Client: The target is a GH26 domain-containing protein from Bifidobacterium.

Target sequence: MDWQVEHDKDSAELFYSTYTAQLSSKRKGMEAEGKTWNYRDILAQFITMHNKNSNVLLIWSGDWPAYSSNSDKYYVILAGEGFDSTDEAWNWCKANNYGPNDCMPIDLQ

Starting binder: PDPELKARFRAVTDRFLDLLEFVQDGNGDEATVVEIVDDAAELARLAAAIGSPQALRTWRSLHVLAQEQLAEYRRRKAQQ

Predicted complex (target, then binder):
Amino acid sequence: MDWQVEHDKDSAELFYSTYTAQLSSKRKGMEAEGKTWNYRDILAQFITMHNKNSNVLLIWSGDWPAYSSNSDKYYVILAGEGFDSTDEAWNWCKANNYGPNDCMPIDLQ
Amino acid sequence: PDPELKARFRAVTDRFLDLLEFVQDGNGDEATVVEIVDDAAELARLAAAIGSPQALRTWRSLHVLAQEQLAEYRRRKAQQ
């Protein structure tokens, strides 16, 4: 988990002045998708998403201002692609066959 | 693809994930990290044998990441 977050941090910083897409937000102990999530489930999801799109990035929400108001912190999977607008991010989500609850524009700032 | 090959791929994936969770929890030593490196390398070989270029790309990336972390682990030990 943290090895991937450290590795991806510089890449995620490239999108600090643009929009990107959030593909997942999970933390250990969370109830979602019919199960309780642990670190291996989050990493397994990242591997699955990376197989589909090798540009995905893993970040820790505690490192980013966009999540600073949340009391809980999450491992977040990003598309790793920059967009000039939220409309472009939504279009990317649709073009890559993500459902509207599984992909959304995000501004890391 | 060969059912035995897929079963081996799943088994090594499960071990890789268990070892990474173990390290994430603050456990393990240099030998643990070496096992993670070896499992990622084996998974890349198995992905190629299965014929999945997507899985091959993923496991090559994870293998490189694990190698970098092993080198970092060794560097920190040498400074202590």

Consultant: All structures and binding effects here are computed predictions, not measurements.

Client: Binder Q24 rests against target M1 and Y39 and hydrogen-bonds to D2 and Y75. Up, down, or flat: how does Q to L at position 24 affect binding?

Consultant: Down, sharply, in the prediction, so the starting design remains the incumbent, our best so far. The mutant has no reliable bound structure. Leucine lacks glutamine's amide, so losing those hydrogen bonds is the likely cause.

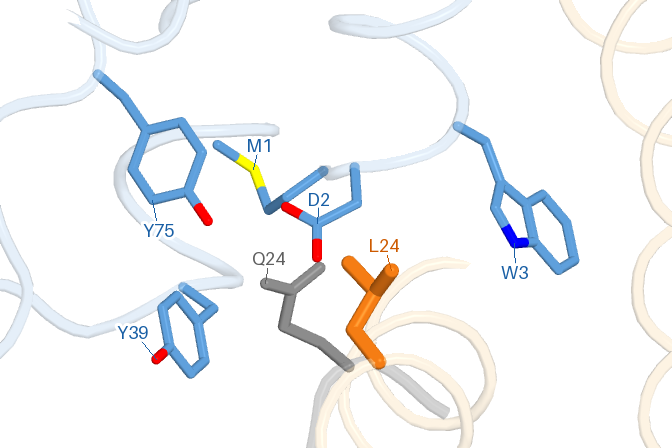
Q to L at position 24, overlaid on the incumbent's pose, with the old side chain gray, the new one orange and target M1, D2, W3, Y39 and Y75 blue. Only one of the repeated predictions is pictured each time, with dashes for its possible hydrogen bonds; the text follows the consensus of the predictions, so the two can differ.

Client: Binder L62 touches target I47, and L65 touches target W3, Q4 and H7. Before I order Q to H at position 24, L to I at position 62 and L to T at position 65 together, do they hurt binding?

Consultant: Yes, predicted binding suffers badly. H24 hydrogen-bonds to target Y39 but gives up M1, D2 and Y75. I62 keeps target I47, while T65 loses target Q4. I suspect position 24, though the substitutions can't be separated.

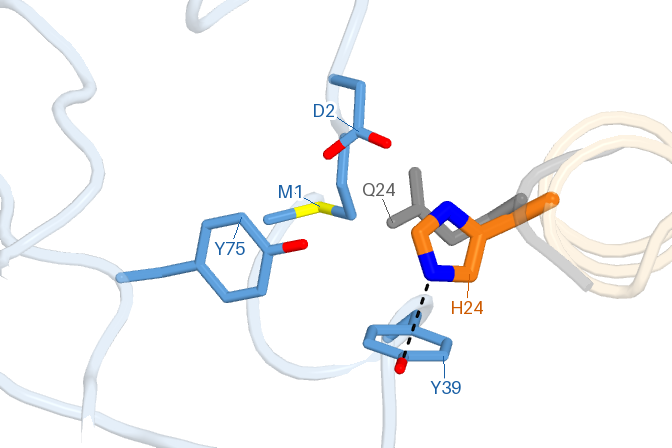
Q to H at position 24, with target M1, D2, Y39 and Y75.

Client: Binder Q69 lies against target W3. So if I introduce Q to F at position 69, does binding go down?

Consultant: Yes, it is predicted to drop. F69 still meets target W3, but binder V23 and V33 no longer do. The bulky ring may disturb how the helices fit around that tryptophan.

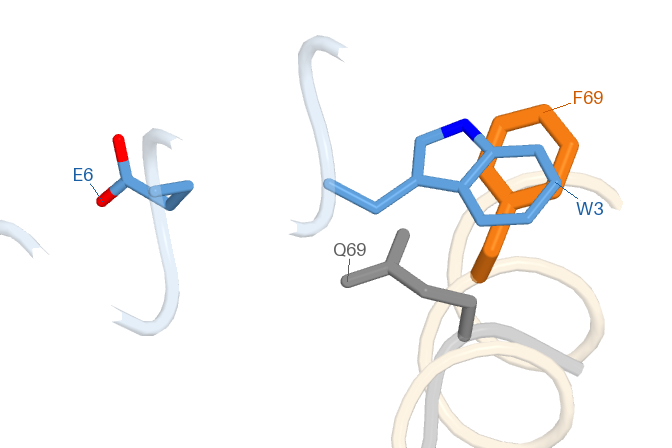
Q to F at position 69, with target W3 and E6.

Client: In helix 1, binder D18 and D25 form salt bridges with target R40 and K28 respectively, and E21 contacts target N38, Y39 and R40. Up, down, or flat for D to R at position 18, E to V at position 21 and D to G at position 25?

Consultant: Far down, by prediction, with no dependable placement on the target. Three acids vanish beside two basic target residues, and the new arginine may repel R40. Glycine could also loosen the helix.

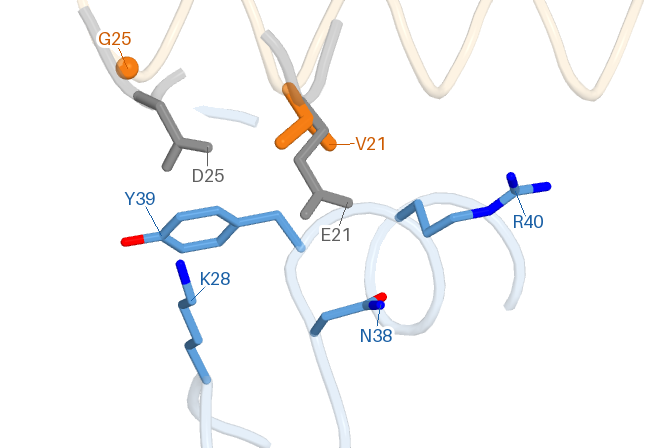
E to V at position 21 and D to G at position 25, overlaid on the incumbent's pose, with target K28, N38, Y39 and R40.

Client: Binder V23 touches target W3, next to Q24 and its hydrogen bonds. Before I order E to V at position 21, V to I at position 23 and Q to R at position 24, does that set hurt?

Consultant: Yes, modelled binding suffers greatly, and the complex is too uncertain to read contacts from. Arginine may be too long for the glutamine's site, but the other substitutions could contribute.

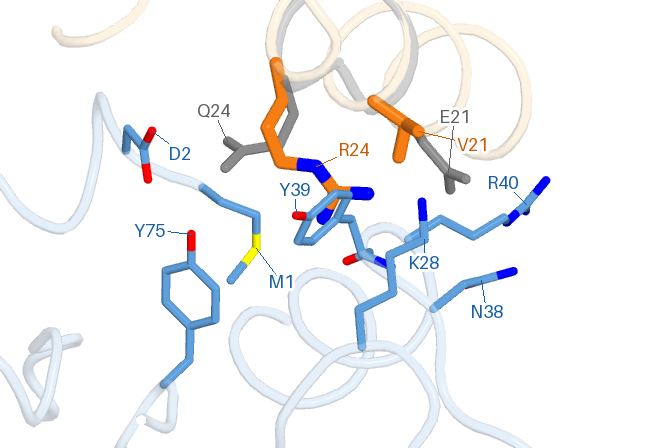
Q to R at position 24 and E to V at position 21, overlaid on the incumbent's pose, with target M1, D2, K28, N38, Y39, R40 and Y75.

Client: Binder R57 leans on target S54, and E68 grazes target H7. If I introduce Q to D at position 24, R to G at position 57 and E to D at position 68, does binding go down?

Consultant: Yes, the predicted drop is steep. D24 only brushes target M1 and Y39, while G57 and D68 hold no lasting contact. Aspartate is probably too short for glutamine's hydrogen bonds and brings negative charge toward target D2, though its share of the loss is unknown.

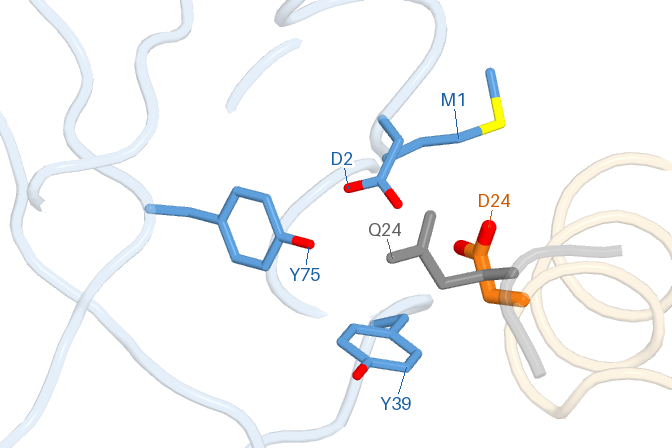
Q to D at position 24, with target M1, D2, Y39 and Y75.

Client: Binder L65, in helix 3, sits against target W3, Q4 and H7. Up, down, or flat for L to V at position 65?

Consultant: Up, in the prediction, and this mutant becomes the incumbent. V65 keeps the same partners, while binder E68 and Q69 gain hydrogen bonds to target H7 and E6 respectively, and binder T58 reaches target I47. The smaller side chain may let helix 3 settle closer.

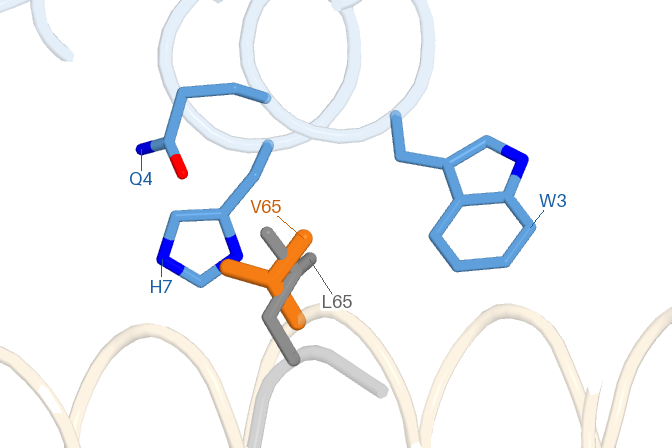
L to V at position 65, with target W3, Q4 and H7.

Client: Binder D14 pairs with target R40, while V33 touches target W3 and A66 skims it. Before I order D to R at position 14, V to E at position 33 and A to M at position 66, do they hurt?

Consultant: Yes, expected binding suffers severely, and no credible bound arrangement emerges. Repulsion from target R40, a charge beside W3 and crowding by methionine are all plausible causes.

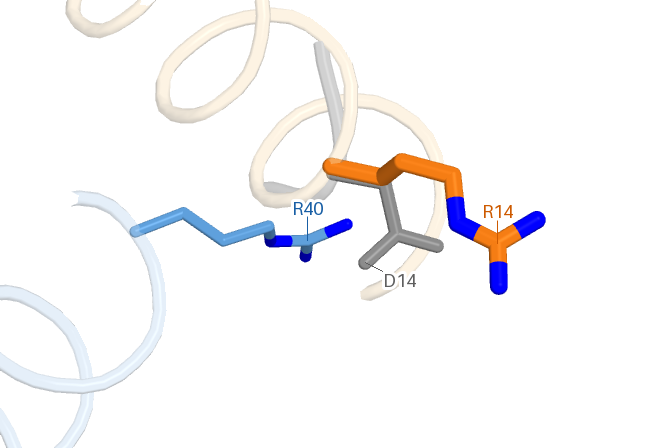
D to R at position 14, overlaid on the incumbent's pose, with target R40.

Client: Binder S61 hardly reaches target H50. So if I introduce S to V at position 61, does binding go down?

Consultant: No, it is predicted to hold steady. Valine does rest on H50, but that extra contact apparently adds little. The incumbent keeps serine.

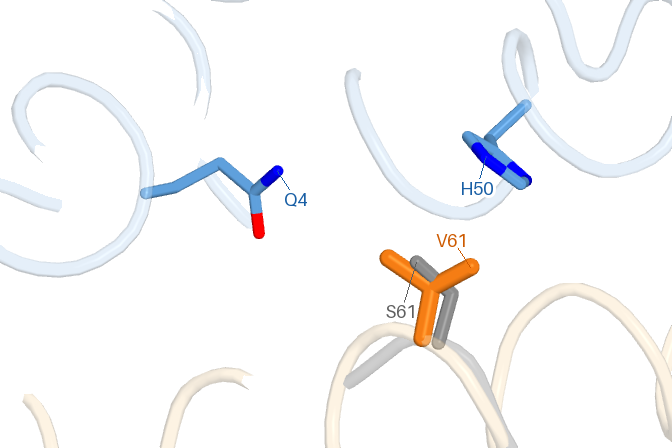
S to V at position 61, with target Q4 and H50.

Client: Binder V64 only grazes target H7. Up, down, or flat for V to A at position 64?

Consultant: Flat, as computed. Alanine makes no persistent contact, which suggests valine contributes little at this edge of the interface. The incumbent stands.

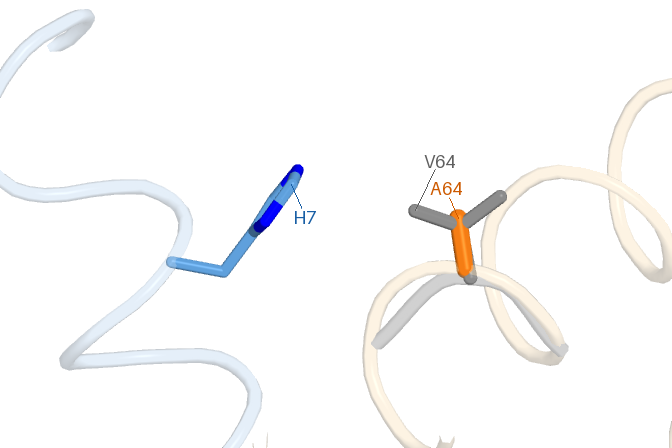
V to A at position 64, with target H7.

Client: Binder W59 lies on target I47. Before I order W to L at position 59, with Q to M at position 24 and V to T at position 64, does the combination hurt?

Consultant: Yes, predicted binding suffers heavily, leaving no trustworthy complex. Methionine cannot reproduce the amide's hydrogen bonds, and leucine offers target I47 less surface. Position 64 seems a lesser suspect, since it tolerates alanine.

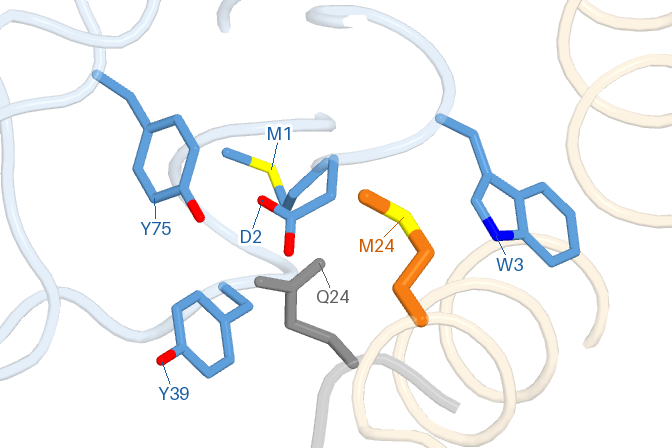
Q to M at position 24, overlaid on the incumbent's pose, with target M1, D2, W3, Y39 and Y75.

Client: In the incumbent, binder E21 rests against target Y39. If I introduce E to S at position 21, does binding go down?

Consultant: No, modelled binding stays about level, and E21 is retained. Serine just brushes target Y39 and R40, while binder D25 now meets Y39, perhaps compensating. An acid at position 21 looks optional.

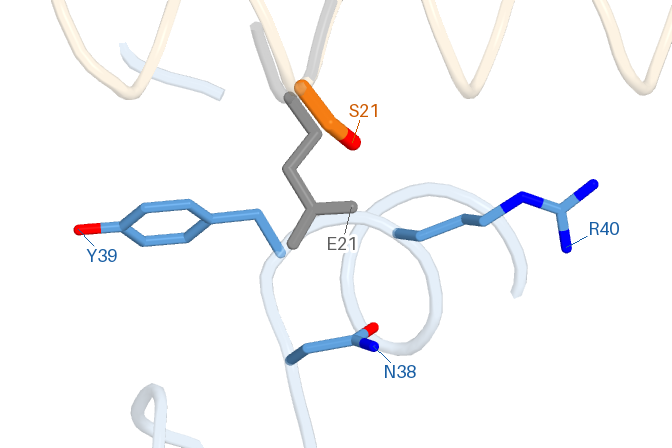
E to S at position 21, with target N38, Y39 and R40.

Client: Binder Q54 touches target N51, L62 touches target I47, and V65 touches target W3, Q4 and H7. Up, down, or flat for Q to H at position 54, L to H at position 62 and V to L at position 65?

Consultant: Down by a wide margin in the prediction, with the binder's placement uncertain. This undoes the favorable valine and puts a polar ring against hydrophobic target I47. Both could matter, and the effect at position 54 is unresolved.

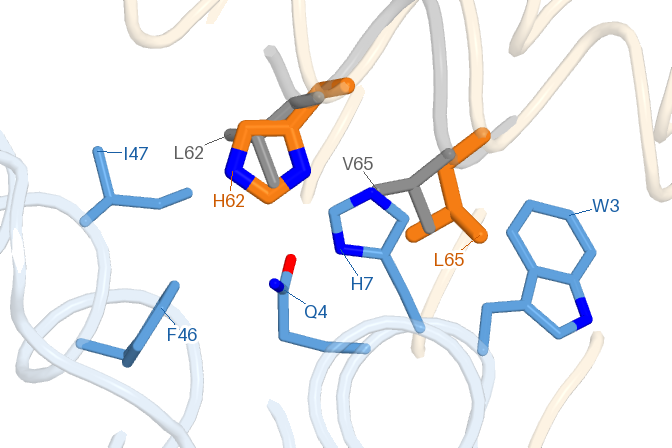
V to L at position 65 and L to H at position 62, with target W3, Q4, H7, F46 and I47.

Client: Binder F16 skims target L43. T58 touches target I47 and hydrogen-bonds to H50 and N51, while Q69 touches target W3 and bonds to E6. Before I order F to V at position 16, T to I at position 58 and Q to R at position 69, do they hurt?

Consultant: Yes, computed binding is far weaker, with no reliable geometry to inspect. Isoleucine lacks threonine's hydrogen-bonding hydroxyl, and shrinking F16 might unsettle the binder's own packing. No single substitution can be blamed.

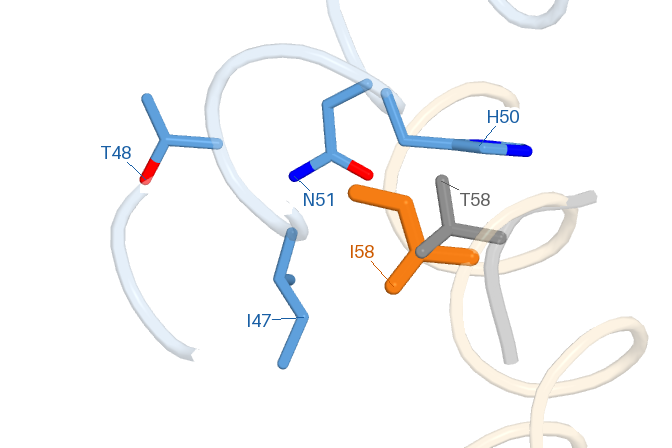
T to I at position 58, overlaid on the incumbent's pose, with target I47, T48, H50 and N51.

Client: The binder's own D2, in a loop, has no stable target contact. D25 pairs with target K28, and V33 touches target W3. If I introduce D to S at position 2, D to E at position 25 and V to I at position 33, does binding go down?

Consultant: No, it is predicted to go up, and all three carry into the new incumbent. E25 keeps the salt bridge and also reaches target Y39, I33 stays on target W3, and S2 remains out of contact. Glutamate's reach or isoleucine's added bulk may improve the fit, but neither is tested alone.

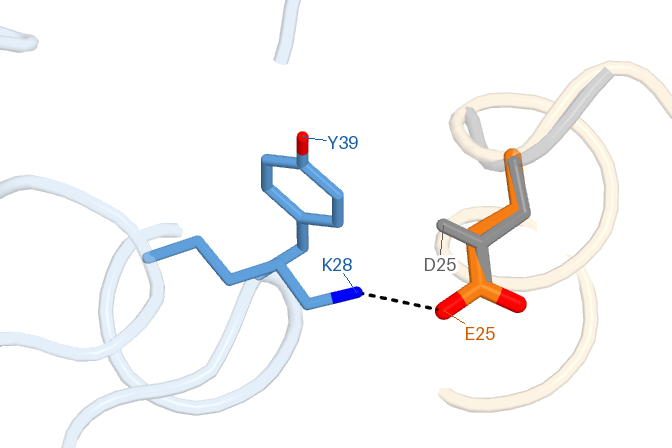
D to E at position 25, with target K28 and Y39.

Client: Binder E25 now engages target K28 and Y39. Up, down, or flat for E to I at position 25?

Consultant: Flat, by prediction, so E25 stays. Isoleucine loses the salt bridge but keeps Y39, and binder T58 gains a hydrogen bond to the backbone of target N51. The charge seems dispensable when the side chain can cover the tyrosine.

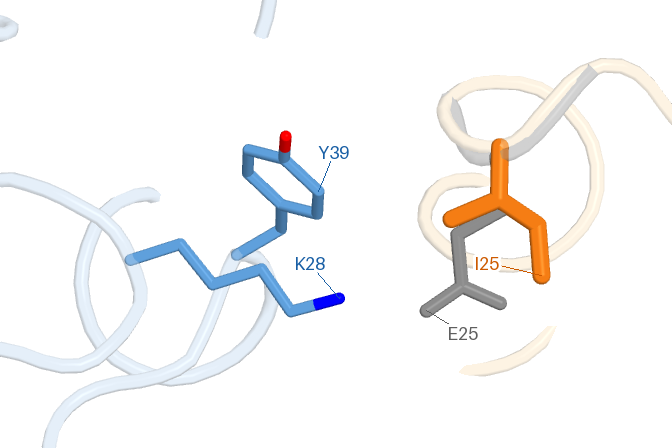
E to I at position 25, with target K28 and Y39.

Client: Binder Q24 now hydrogen-bonds to target M1, D2 and Y75. V65 and Q69 both touch target W3, with Q69 also bonding to target E6. Before I order Q to E at position 24, V to I at position 65 and Q to L at position 69, do they hurt?

Consultant: Yes, predicted binding suffers badly. E24 keeps the bond to target M1's backbone but loses those to D2 and Y75, and sits near D2's negative charge. I65 keeps valine's partners, L69 loses target E6, and binder I33 and I36 come off target W3. Repulsion and lost hydrogen bonds probably both contribute.

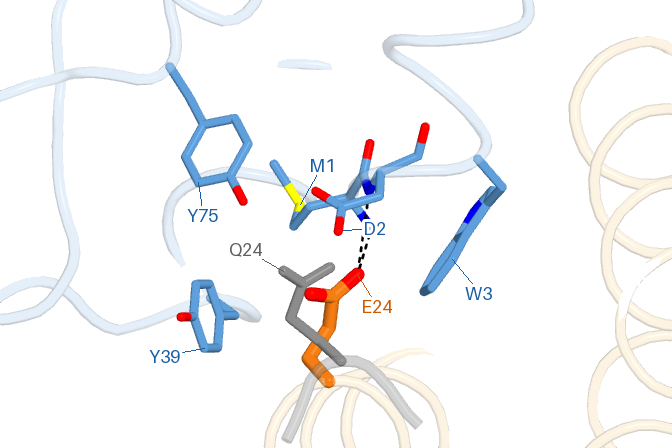
Q to E at position 24, with target M1, D2, W3, Y39 and Y75.

Client: Which design ranks best overall?

Consultant: The one with D to S at position 2, D to E at position 25, V to I at position 33 and L to V at position 65. Its predicted binding is far better than the start's, and its interface is modelled with confidence.

Final binder: PSPELKARFRAVTDRFLDLLEFVQEGNGDEATIVEIVDDAAELARLAAAIGSPQALRTWRSLHVVAQEQLAEYRRRKAQQ

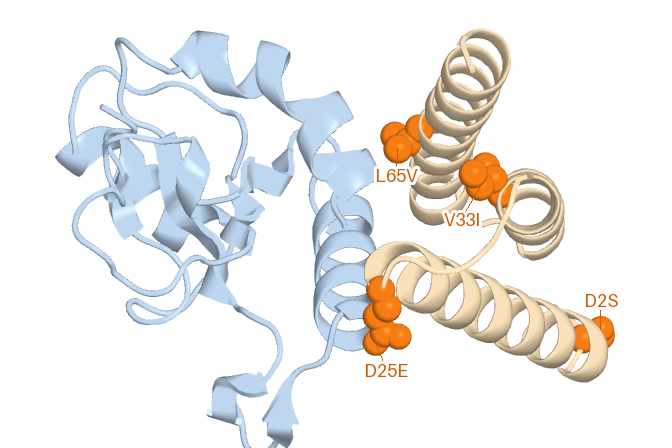
The whole final complex, with the target pale blue, the binder pale orange and side chains that differ from the start as orange spheres.

Client: What does this target want from a binder?

Consultant: The predictions favor glutamine at binder position 24, a neutral amide that bonds to target M1, D2 and Y75. Every mutant replacing it fares far worse, although only leucine is tried alone. They also favor aliphatic side chains around target W3, from binder L20, V23, I33, I36 and V65, with valine preferred to leucine at 65 and glutamine to phenylalanine at 69.

With less certainty, because the evidence comes from combined substitutions, they favor acids at binder positions 14 and 18 facing target R40, hydrophobic W59 and L62 on target I47, and T58 bonding to target H50 and N51. Binder position 25 accepts glutamate or isoleucine against target Y39, and positions 21, 61 and 64 tolerate the single substitutions tried. The predictions argue against positive charge near target R40, negative charge near target D2, and polar replacements in the binder's hydrophobic contacts with W3 and I47.